The target is a YaeQ family protein from Motiliproteus.

Target sequence: MARGSRIFKLKLYLSDMDRHCYEQLDLTLAQHPSESEQRLLTRLLAFGLEYEPGLAFGGGVSSTDEAPIWLRNDFDEVQHWIEIGQPDLERLAKLHKRHPRLSLYAYGANAHRWWHQHQASLSALPKLRFYQLDNTVIETLSEGLRSGAEVQLNRQDDLLYLSVADKQAEMPLTRLLPEA

Starting binder sequence: MIKVEKLKVEPRWIFAVRNGYMINVFKQGKTATIYVVKIGEAKDLEEVIEKMKEVVRKDYPDVKEIKVEVYENRR

Predicted structure:
């Protein structure tokens, strides 16, 4: 049986009280066979946390010319590049140089270690907004992720209240850069 | 440390969409706060609030105080 990208049609209920951003979004996400469900969920959450009109998912995991999530103006100029995971630092520095806004959402069991290993290099990127999502929450909630799922993302005082189908969790939105 | 609260304890929040409102209920102790946000063409605010109070009392029978806050969606 041939294996291609898996399509997730999801409804995201976004209630971001910190930004006063409230949306009901019908989203289609393509999951490349090499993309874990944890990464897919992280992409979805980052999309909601950064949502503004015009925000879009970019190409698949194998595309280096497109962001996982990006905002472009009417002239296709990138205004915000949102990266997911633990990218190569040389690549991240190039993205930082090219684009006016750069955000990174790290996830996974090794995200804390990756941050400590590369803290000096990451901190040298003054425009970088760097967030780390709790691995246990992402693992737990990704188990409910399936096409047709309803996803709830509520934010108040940088505390996230999350629901994916019948699974619920709370976690802080942890911003590691810029330093407070 | 990041906290994860699975449903091993009582639920802390309710989410609903009704009549052009997005509604979040957060419970802390014996107080529940109903946050009502207008997200489109919306009507019957008082009816929505009273229905959500009924839901809160049914789902959180130990609640002693219900607070209501109403917002407009910022676009």
């Amino acid at each position: 049986m041939a294996r291609g990208s898996r399509i997730f049609k999801l409804k995201l209920y976004l209630s971001d009280m910190d930004r006063h951003c409230y949306e009901q979004l019908d989203l289609t996400l393509a999951q490349h066979p090499s993309e874990s469900e944890q990464r897919l969920l992280t992409r979805l959450l980052a999309f909601g946390l950064e949502y503004e009109p015009g925000l879009a998912f970019g190409g698949g995991v194998s595309s280096t010319d497109e962001a996982p999530i990006w905002l472009r103006n009417d002239f296709d100029e990138v205004q915000h590049w949102i990266e997911i995971g633990q990218p190569d630092l040389e690549r991240l520095a190039k993205l930082h140089k090219r684009h006016p806004r750069l955000s990174l959402y790290a996830y996974g069991a090794n995200a804390h270690r990756w941050w400590h290993q590369h803290q000096a290099s990451l901190s040298a990127l003054p425009k970088l907004r760097f967030y780390q999502l709790d691995n246990t929450v992402i693992e737990t909630l990704s188990e409910g992720l399936r096409s047709g799922a309803e996803v709830q993302l509520n934010r108040q005082d940088d505390l996230l209240y999350l629901s994916v189908a019948d699974k619920q969790a709370e976690m802080p939105l942890t911003r590691l850069l810029p330093e407070a | 440390m990041i906290k994860v609260e699975k449903l091993k304890v009582e639920p802390r929040w309710i989410f609903a969409v009704r009549n052009g409102y997005m509604i979040n209920v957060f419970k802390q102790g014996k107080t529940a706060t109903i946050y009502v946000v207008k997200i489109g063409e919306a009507k019957d605010l008082e009816e929505v609030i009273e229905k959500m109070k009924e839901v809160v009392r049914k789902d959180y029978p130990d609640v002693k105080e219900i607070k209501v806050e109403v917002y407009e969606n910022r676009r």

All structures and binding outcomes here are predictions from modelled interfaces, not measurements.

## Mutant 1

Q: Where does a binder with valine 37 to alanine and arginine 74 to histidine stand against the starting design in predicted binding?

A: Ahead, so it becomes the running best. Ala37, in strand 4, touches target Tyr22 as valine did. In the tail, Arg74 only grazed target His20, whereas His74 rests against it and forms a backbone-to-backbone hydrogen bond. That may help, though neither mutation is tested alone.

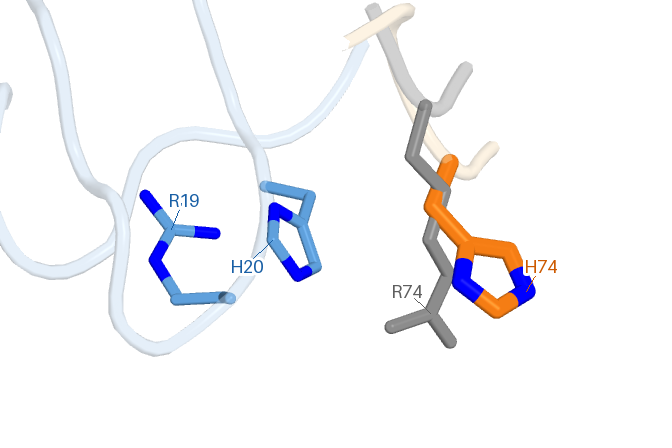
Arginine 74 to histidine, with the old side chain gray, the new one orange, and target Arg19 and His20 blue. Here and below, any dashes link polar atoms that lie close in one sampled model; some don't hold up in repeat predictions, and the text doesn't count them.

## Mutant 2

Q: Would phenylalanine 15 to aspartate be predicted to bind less well than the running best?

A: Yes, far less well, and it is dropped. Phe15, in strand 2, lies against target Tyr13 and Gln152, while the mutant cannot be placed reliably. Aspartate probably covers too little of this uncharged patch and pays to bury its charge.

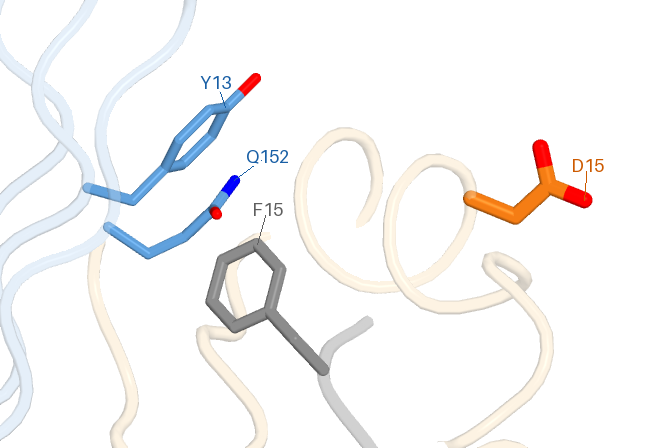
Phenylalanine 15 to aspartate, overlaid on the earlier pose, with target Tyr13 and Gln152.

## Mutant 3

Q: If built, would a mutant with tryptophan 13 to methionine, valine 17 to methionine and histidine 74 to threonine be expected to beat the running best?

A: Probably not; it falls short and is discarded. In strand 2, Trp13 covered target Gln152, Tyr161 and Leu162, and Val17 touched target Tyr13; His74 held target His20. The mutant's placement is uncertain. Losing the broad tryptophan ring is a plausible cause, but any of the three could contribute.

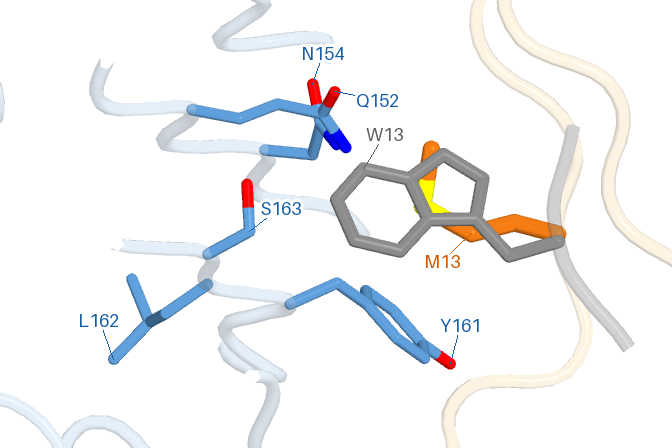
Tryptophan 13 to methionine, with target Gln152, Asn154, Tyr161, Leu162 and Ser163.

## Mutant 4

Q: Where does asparagine 24 to alanine stand against the running best in modelled binding?

A: Behind, so it is set aside. Asn24, in strand 3, hydrogen-bonds to target Ser15 and Asn154. Alanine's methyl group cannot, and no dependable binding arrangement emerges. This version of the binder seems to need a polar partner for those residues.

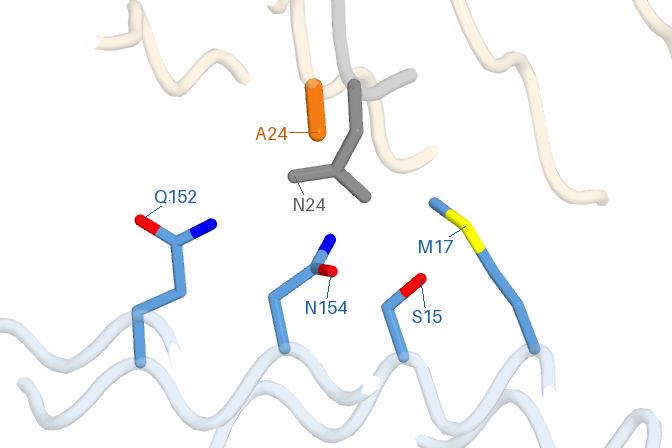
Asparagine 24 to alanine, with target Ser15, Met17, Gln152 and Asn154.

## Mutant 5

Q: Would phenylalanine 15 to glutamine, tyrosine 71 to methionine and histidine 74 to arginine together weaken predicted binding?

A: No, they improve it and are carried forward. Gln15 keeps phenylalanine's contact with target Gln152 and adds hydrogen bonds to target Ser15 and Asn154. Longer than aspartate and neutral, it may suit this polar patch, though its effect is not isolated. Met71, in strand 5, keeps tyrosine's contact with target Tyr22 but loses target His20. Arg74 retains the backbone bond to His20, so that bond does not require histidine.

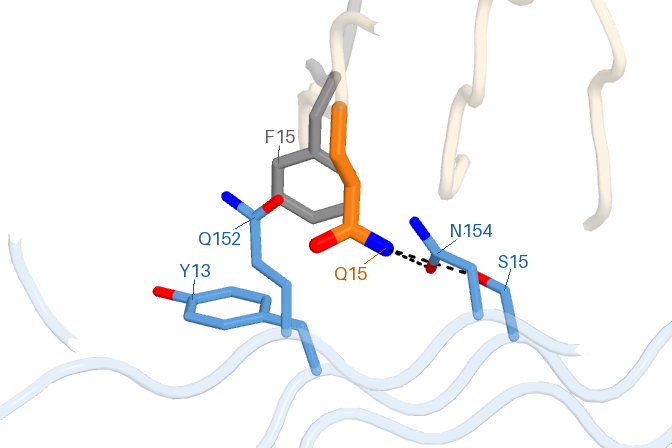
Phenylalanine 15 to glutamine, with target Tyr13, Ser15, Gln152 and Asn154.

## Mutant 6

Q: Is a mutant with arginine 74 to glutamate and arginine 75 to lysine expected to beat the running best?

A: No, it falls far short and is dropped. In the tail, Arg74 held target His20 and Arg75 touched target Pro53; the mutant has no trustworthy position. Reversing the charge at 74 is the more drastic change and the likelier cause, but the two are not separated.

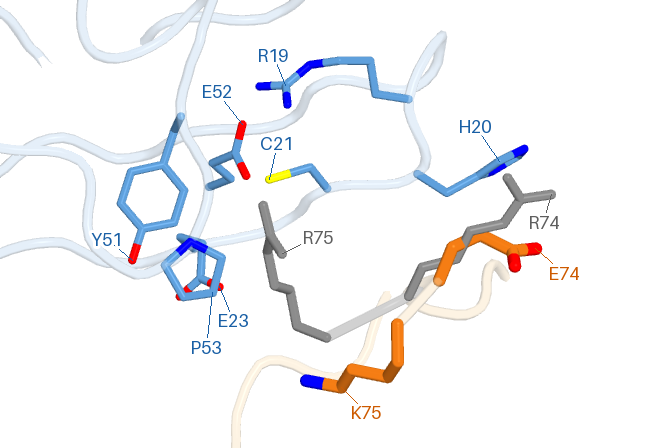
Arginine 74 to glutamate and arginine 75 to lysine, overlaid on the earlier pose, with target Arg19, His20, Glu23 and Pro53 among the residues drawn.

## Mutant 7

Q: Where do the predictions put asparagine 73 to lysine relative to the running best?

A: Far behind, and it is rejected. Asn73, in the tail, nestles against target Tyr22 and hydrogen-bonds to its backbone. With lysine, the model cannot settle on a complex. A short amide probably fits this backbone edge in a way that a long, charged chain cannot.

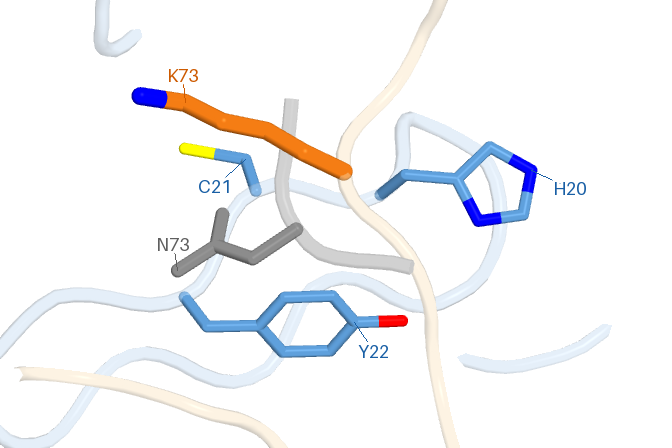
Asparagine 73 to lysine, with target His20, Cys21 and Tyr22.

## Mutant 8

Q: Would phenylalanine 26 to leucine be predicted to bind less well than the running best?

A: No, about as well, and phenylalanine stays. Phe26, in strand 3, touches target Met17 and Tyr161; leucine reaches only Tyr161. The binder shifts, and its Trp13 loses target Gln168 and Glu170. A smaller hydrophobic side chain appears adequate here.

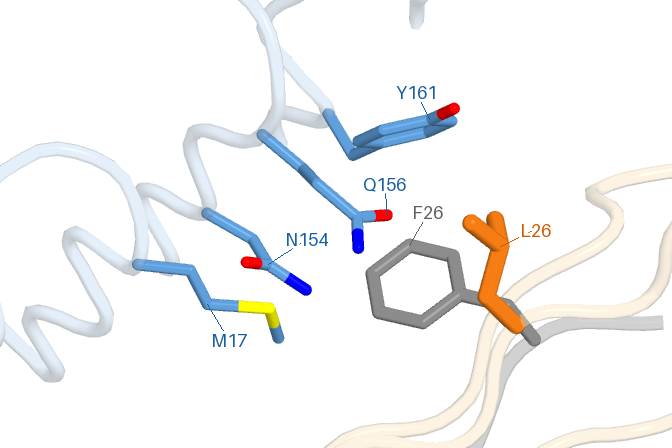
Phenylalanine 26 to leucine, with target Met17, Asn154, Gln156 and Tyr161.

## Mutant 9

Q: If built, would a mutant with tryptophan 13 to tyrosine and glutamate 72 to arginine be expected to beat the running best?

A: No, it trails by a wide margin and is discarded. Trp13 spanned target Tyr161, Leu162, Gln168 and Glu170, whereas tyrosine touches Asn154 and Tyr161. The binder shifts, and its Arg12 loses the salt bridge to target Glu170. Loop residue 72 only brushes target His20 and Tyr22 either way, so the smaller ring is the likelier cause.

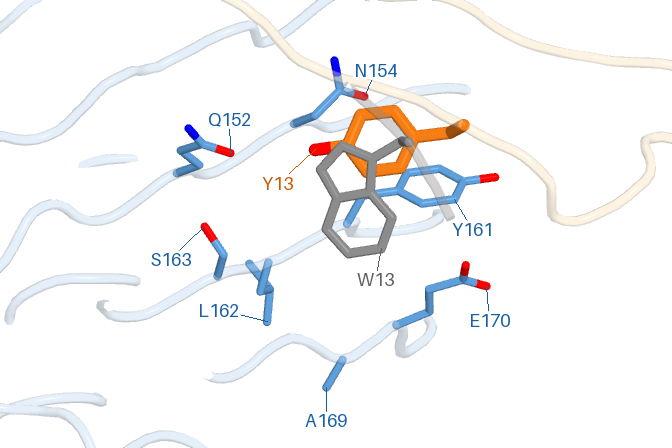
Tryptophan 13 to tyrosine, with target Asn154, Tyr161, Leu162 and Glu170 among the residues drawn.

## Mutant 10

Q: Where does a mutant with lysine 8 to tyrosine, glutamate 72 to alanine and asparagine 73 to histidine stand in predicted binding?

A: Far behind the running best, so none is kept. Lys8, in strand 1, hydrogen-bonded to target Gln168, Glu72 made little contact, and Asn73 bonded to the backbone of target Tyr22. The new contacts cannot be read reliably. Losing Asn73 may be enough, as in mutant 7, but the others could add to it.

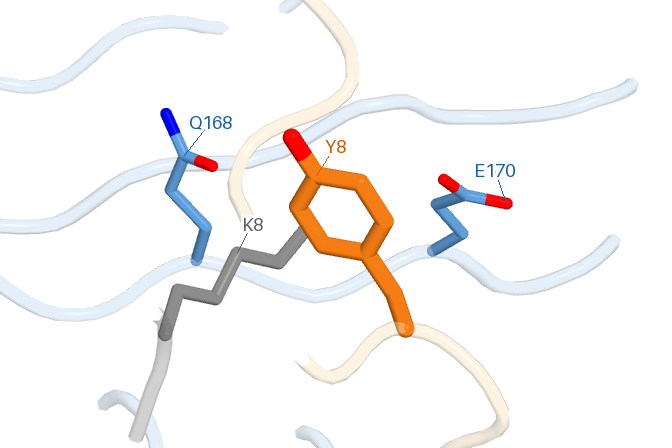
Lysine 8 to tyrosine, overlaid on the earlier pose, with target Gln168 and Glu170.

## Mutant 11

Q: Would glutamine 28 to lysine weaken predicted binding relative to the running best?

A: No, it strengthens it and is carried forward. Neither side chain at this strand 3 position keeps steady contact with the target here, although binder Trp13 gains a hydrogen bond to target Gln152. The local contacts do not explain the gain.

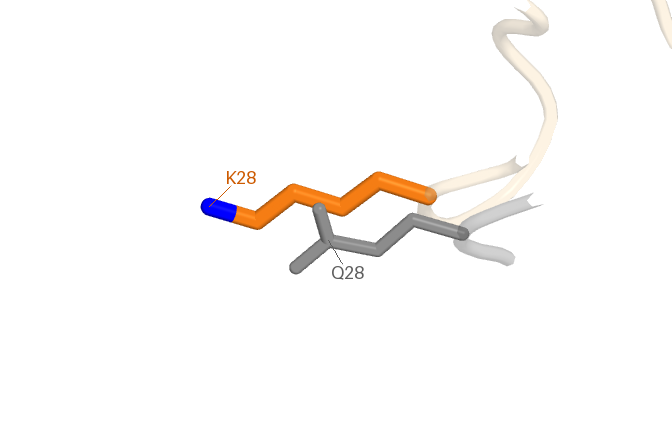
Glutamine 28 to lysine, with no target residue close enough to draw.

## Mutant 12

Q: Would a mutant with lysine 6 to leucine, asparagine 24 to alanine and methionine 71 to arginine be expected to beat the running best?

A: Most likely, yes, and all three are kept. Position 6, in strand 1, has no steady contact before or after. Ala24 loses the hydrogen bond to target Ser15 but still touches target Met17. Arg71 keeps methionine's contact with target Tyr22 and adds hydrogen bonds to target His20 and the Met17 backbone. Alanine 24 fared worse alone in mutant 4; Arg71 may now compensate, or binder Gln15 may have taken over its polar role.

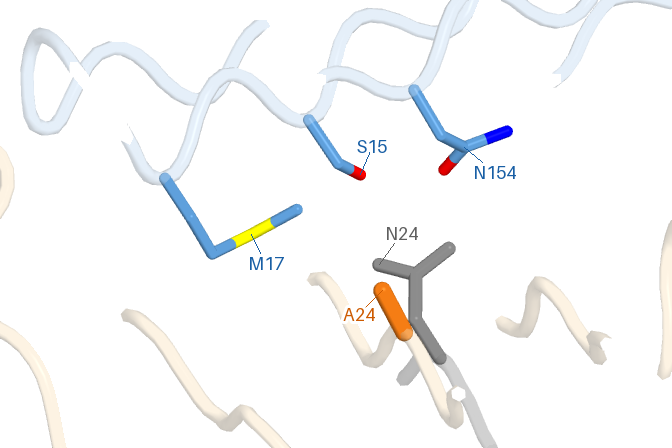
Asparagine 24 to alanine, with target Ser15, Met17 and Asn154.

## Mutant 13

Q: Where does methionine 22 to phenylalanine stand against the running best in modelled binding?

A: Far behind, and it is dropped. Met22, in strand 3, touches target Tyr13 and Tyr22. Phenylalanine keeps both and adds target Leu14, but binder Ala24 loses target Met17 and binder Ile39 loses target Tyr22. The rigid ring may push its neighbours away where flexible methionine fits.

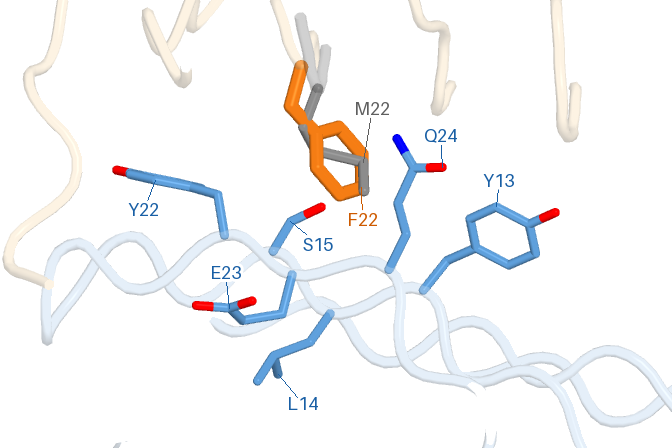
Methionine 22 to phenylalanine, with target Tyr13, Leu14, Ser15, Tyr22, Glu23 and Gln24.

## Mutant 14

Q: Would valine 17 to aspartate with phenylalanine 26 to asparagine be predicted to bind less well than the running best?

A: Yes, much less well, and both are rejected. Val17 touched target Tyr13, and Phe26 covered target Met17, Asn154, Gln156 and Tyr161. No convincing complex forms. Both mutations make hydrophobic contact points polar, which probably hurts, though their shares are unknown.

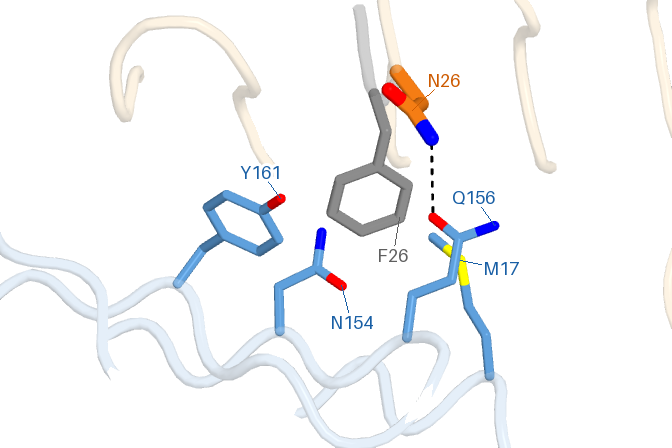
Phenylalanine 26 to asparagine, with target Met17, Asn154, Gln156 and Tyr161.

## Mutant 15

Q: If built, would lysine 51 to phenylalanine be expected to beat the running best?

A: Most likely, yes, and it is carried forward. Position 51, in the helix, has no steady target contact with either side chain. Binder Gln15 gains a contact with target Asn154, but any effect seems indirect and its cause is unclear.

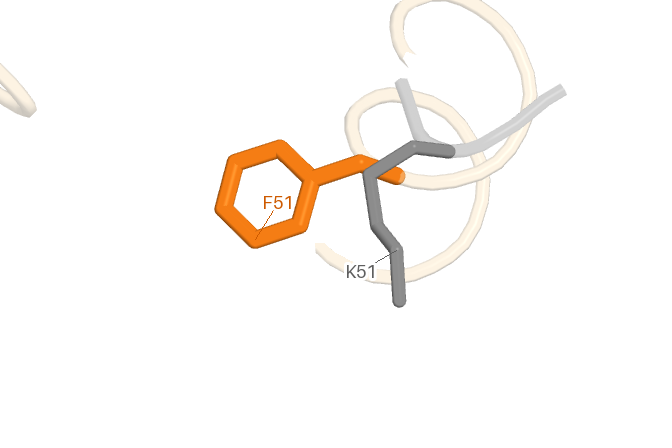
Lysine 51 to phenylalanine, with no target residue close enough to draw.

## Mutant 16

Q: Where do the predictions put isoleucine 23 to valine relative to the running best?

A: About level, so isoleucine stays. Neither residue, in strand 3, steadily touches the target. Binder Lys8 gains a hydrogen bond to target Ser163 while binder Tyr35 loses contact with target Gln156, changes that may offset each other.

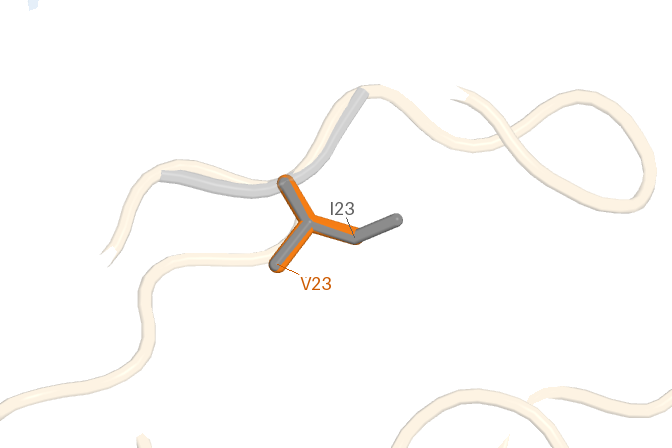
Isoleucine 23 to valine, with no target residue close enough to draw.

## The overall best

Mutant 15 is the best design, with a confidently modelled interface and far better predicted binding than the start. It carries Leu6, Gln15, Ala24, Lys28, Ala37, Phe51 and Arg71.

Final sequence: MIKVELLKVEPRWIQAVRNGYMIAVFKKGKTATIYVAKIGEAKDLEEVIEFMKEVVRKDYPDVKEIKVEVRENRR

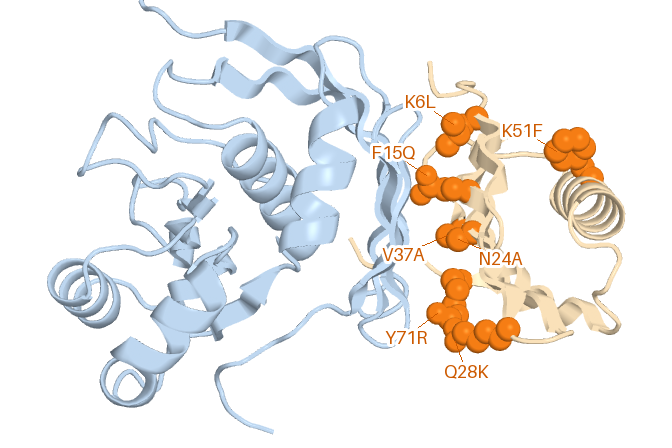
The final complex, with the target pale blue, the binder pale orange and side chains that differ from the start as orange spheres.

## What the target wants

The predictions favor a binder sheet laid across the target's strands. Binder position 13 suits a broad tryptophan over target Tyr161 and Leu162, with Arg12 pairing with target Glu170. Position 26 suits phenylalanine or leucine against target Tyr161. Binder Val17 and flexible Met22 meet target Tyr13, and Met22, Ala37, Ile39 and Arg71 gather around target Tyr22.

Among polar contacts, they favor a neutral amide facing target Ser15 and Asn154, supplied finally by binder Gln15. In the tail, they favor Asn73 bonding to the backbone of target Tyr22, and arginine or histidine at 74 against target His20. In the final model, binder Lys28 also forms a salt bridge with target Asp157, and binder Tyr35 hydrogen-bonds to target Gln156.

The predictions disfavor aspartate at binder position 15, phenylalanine at 22 and lysine at 73. On the weaker evidence of combined mutations, they also disfavor shrinking Trp13, making 17 and 26 polar, and placing glutamate at 74.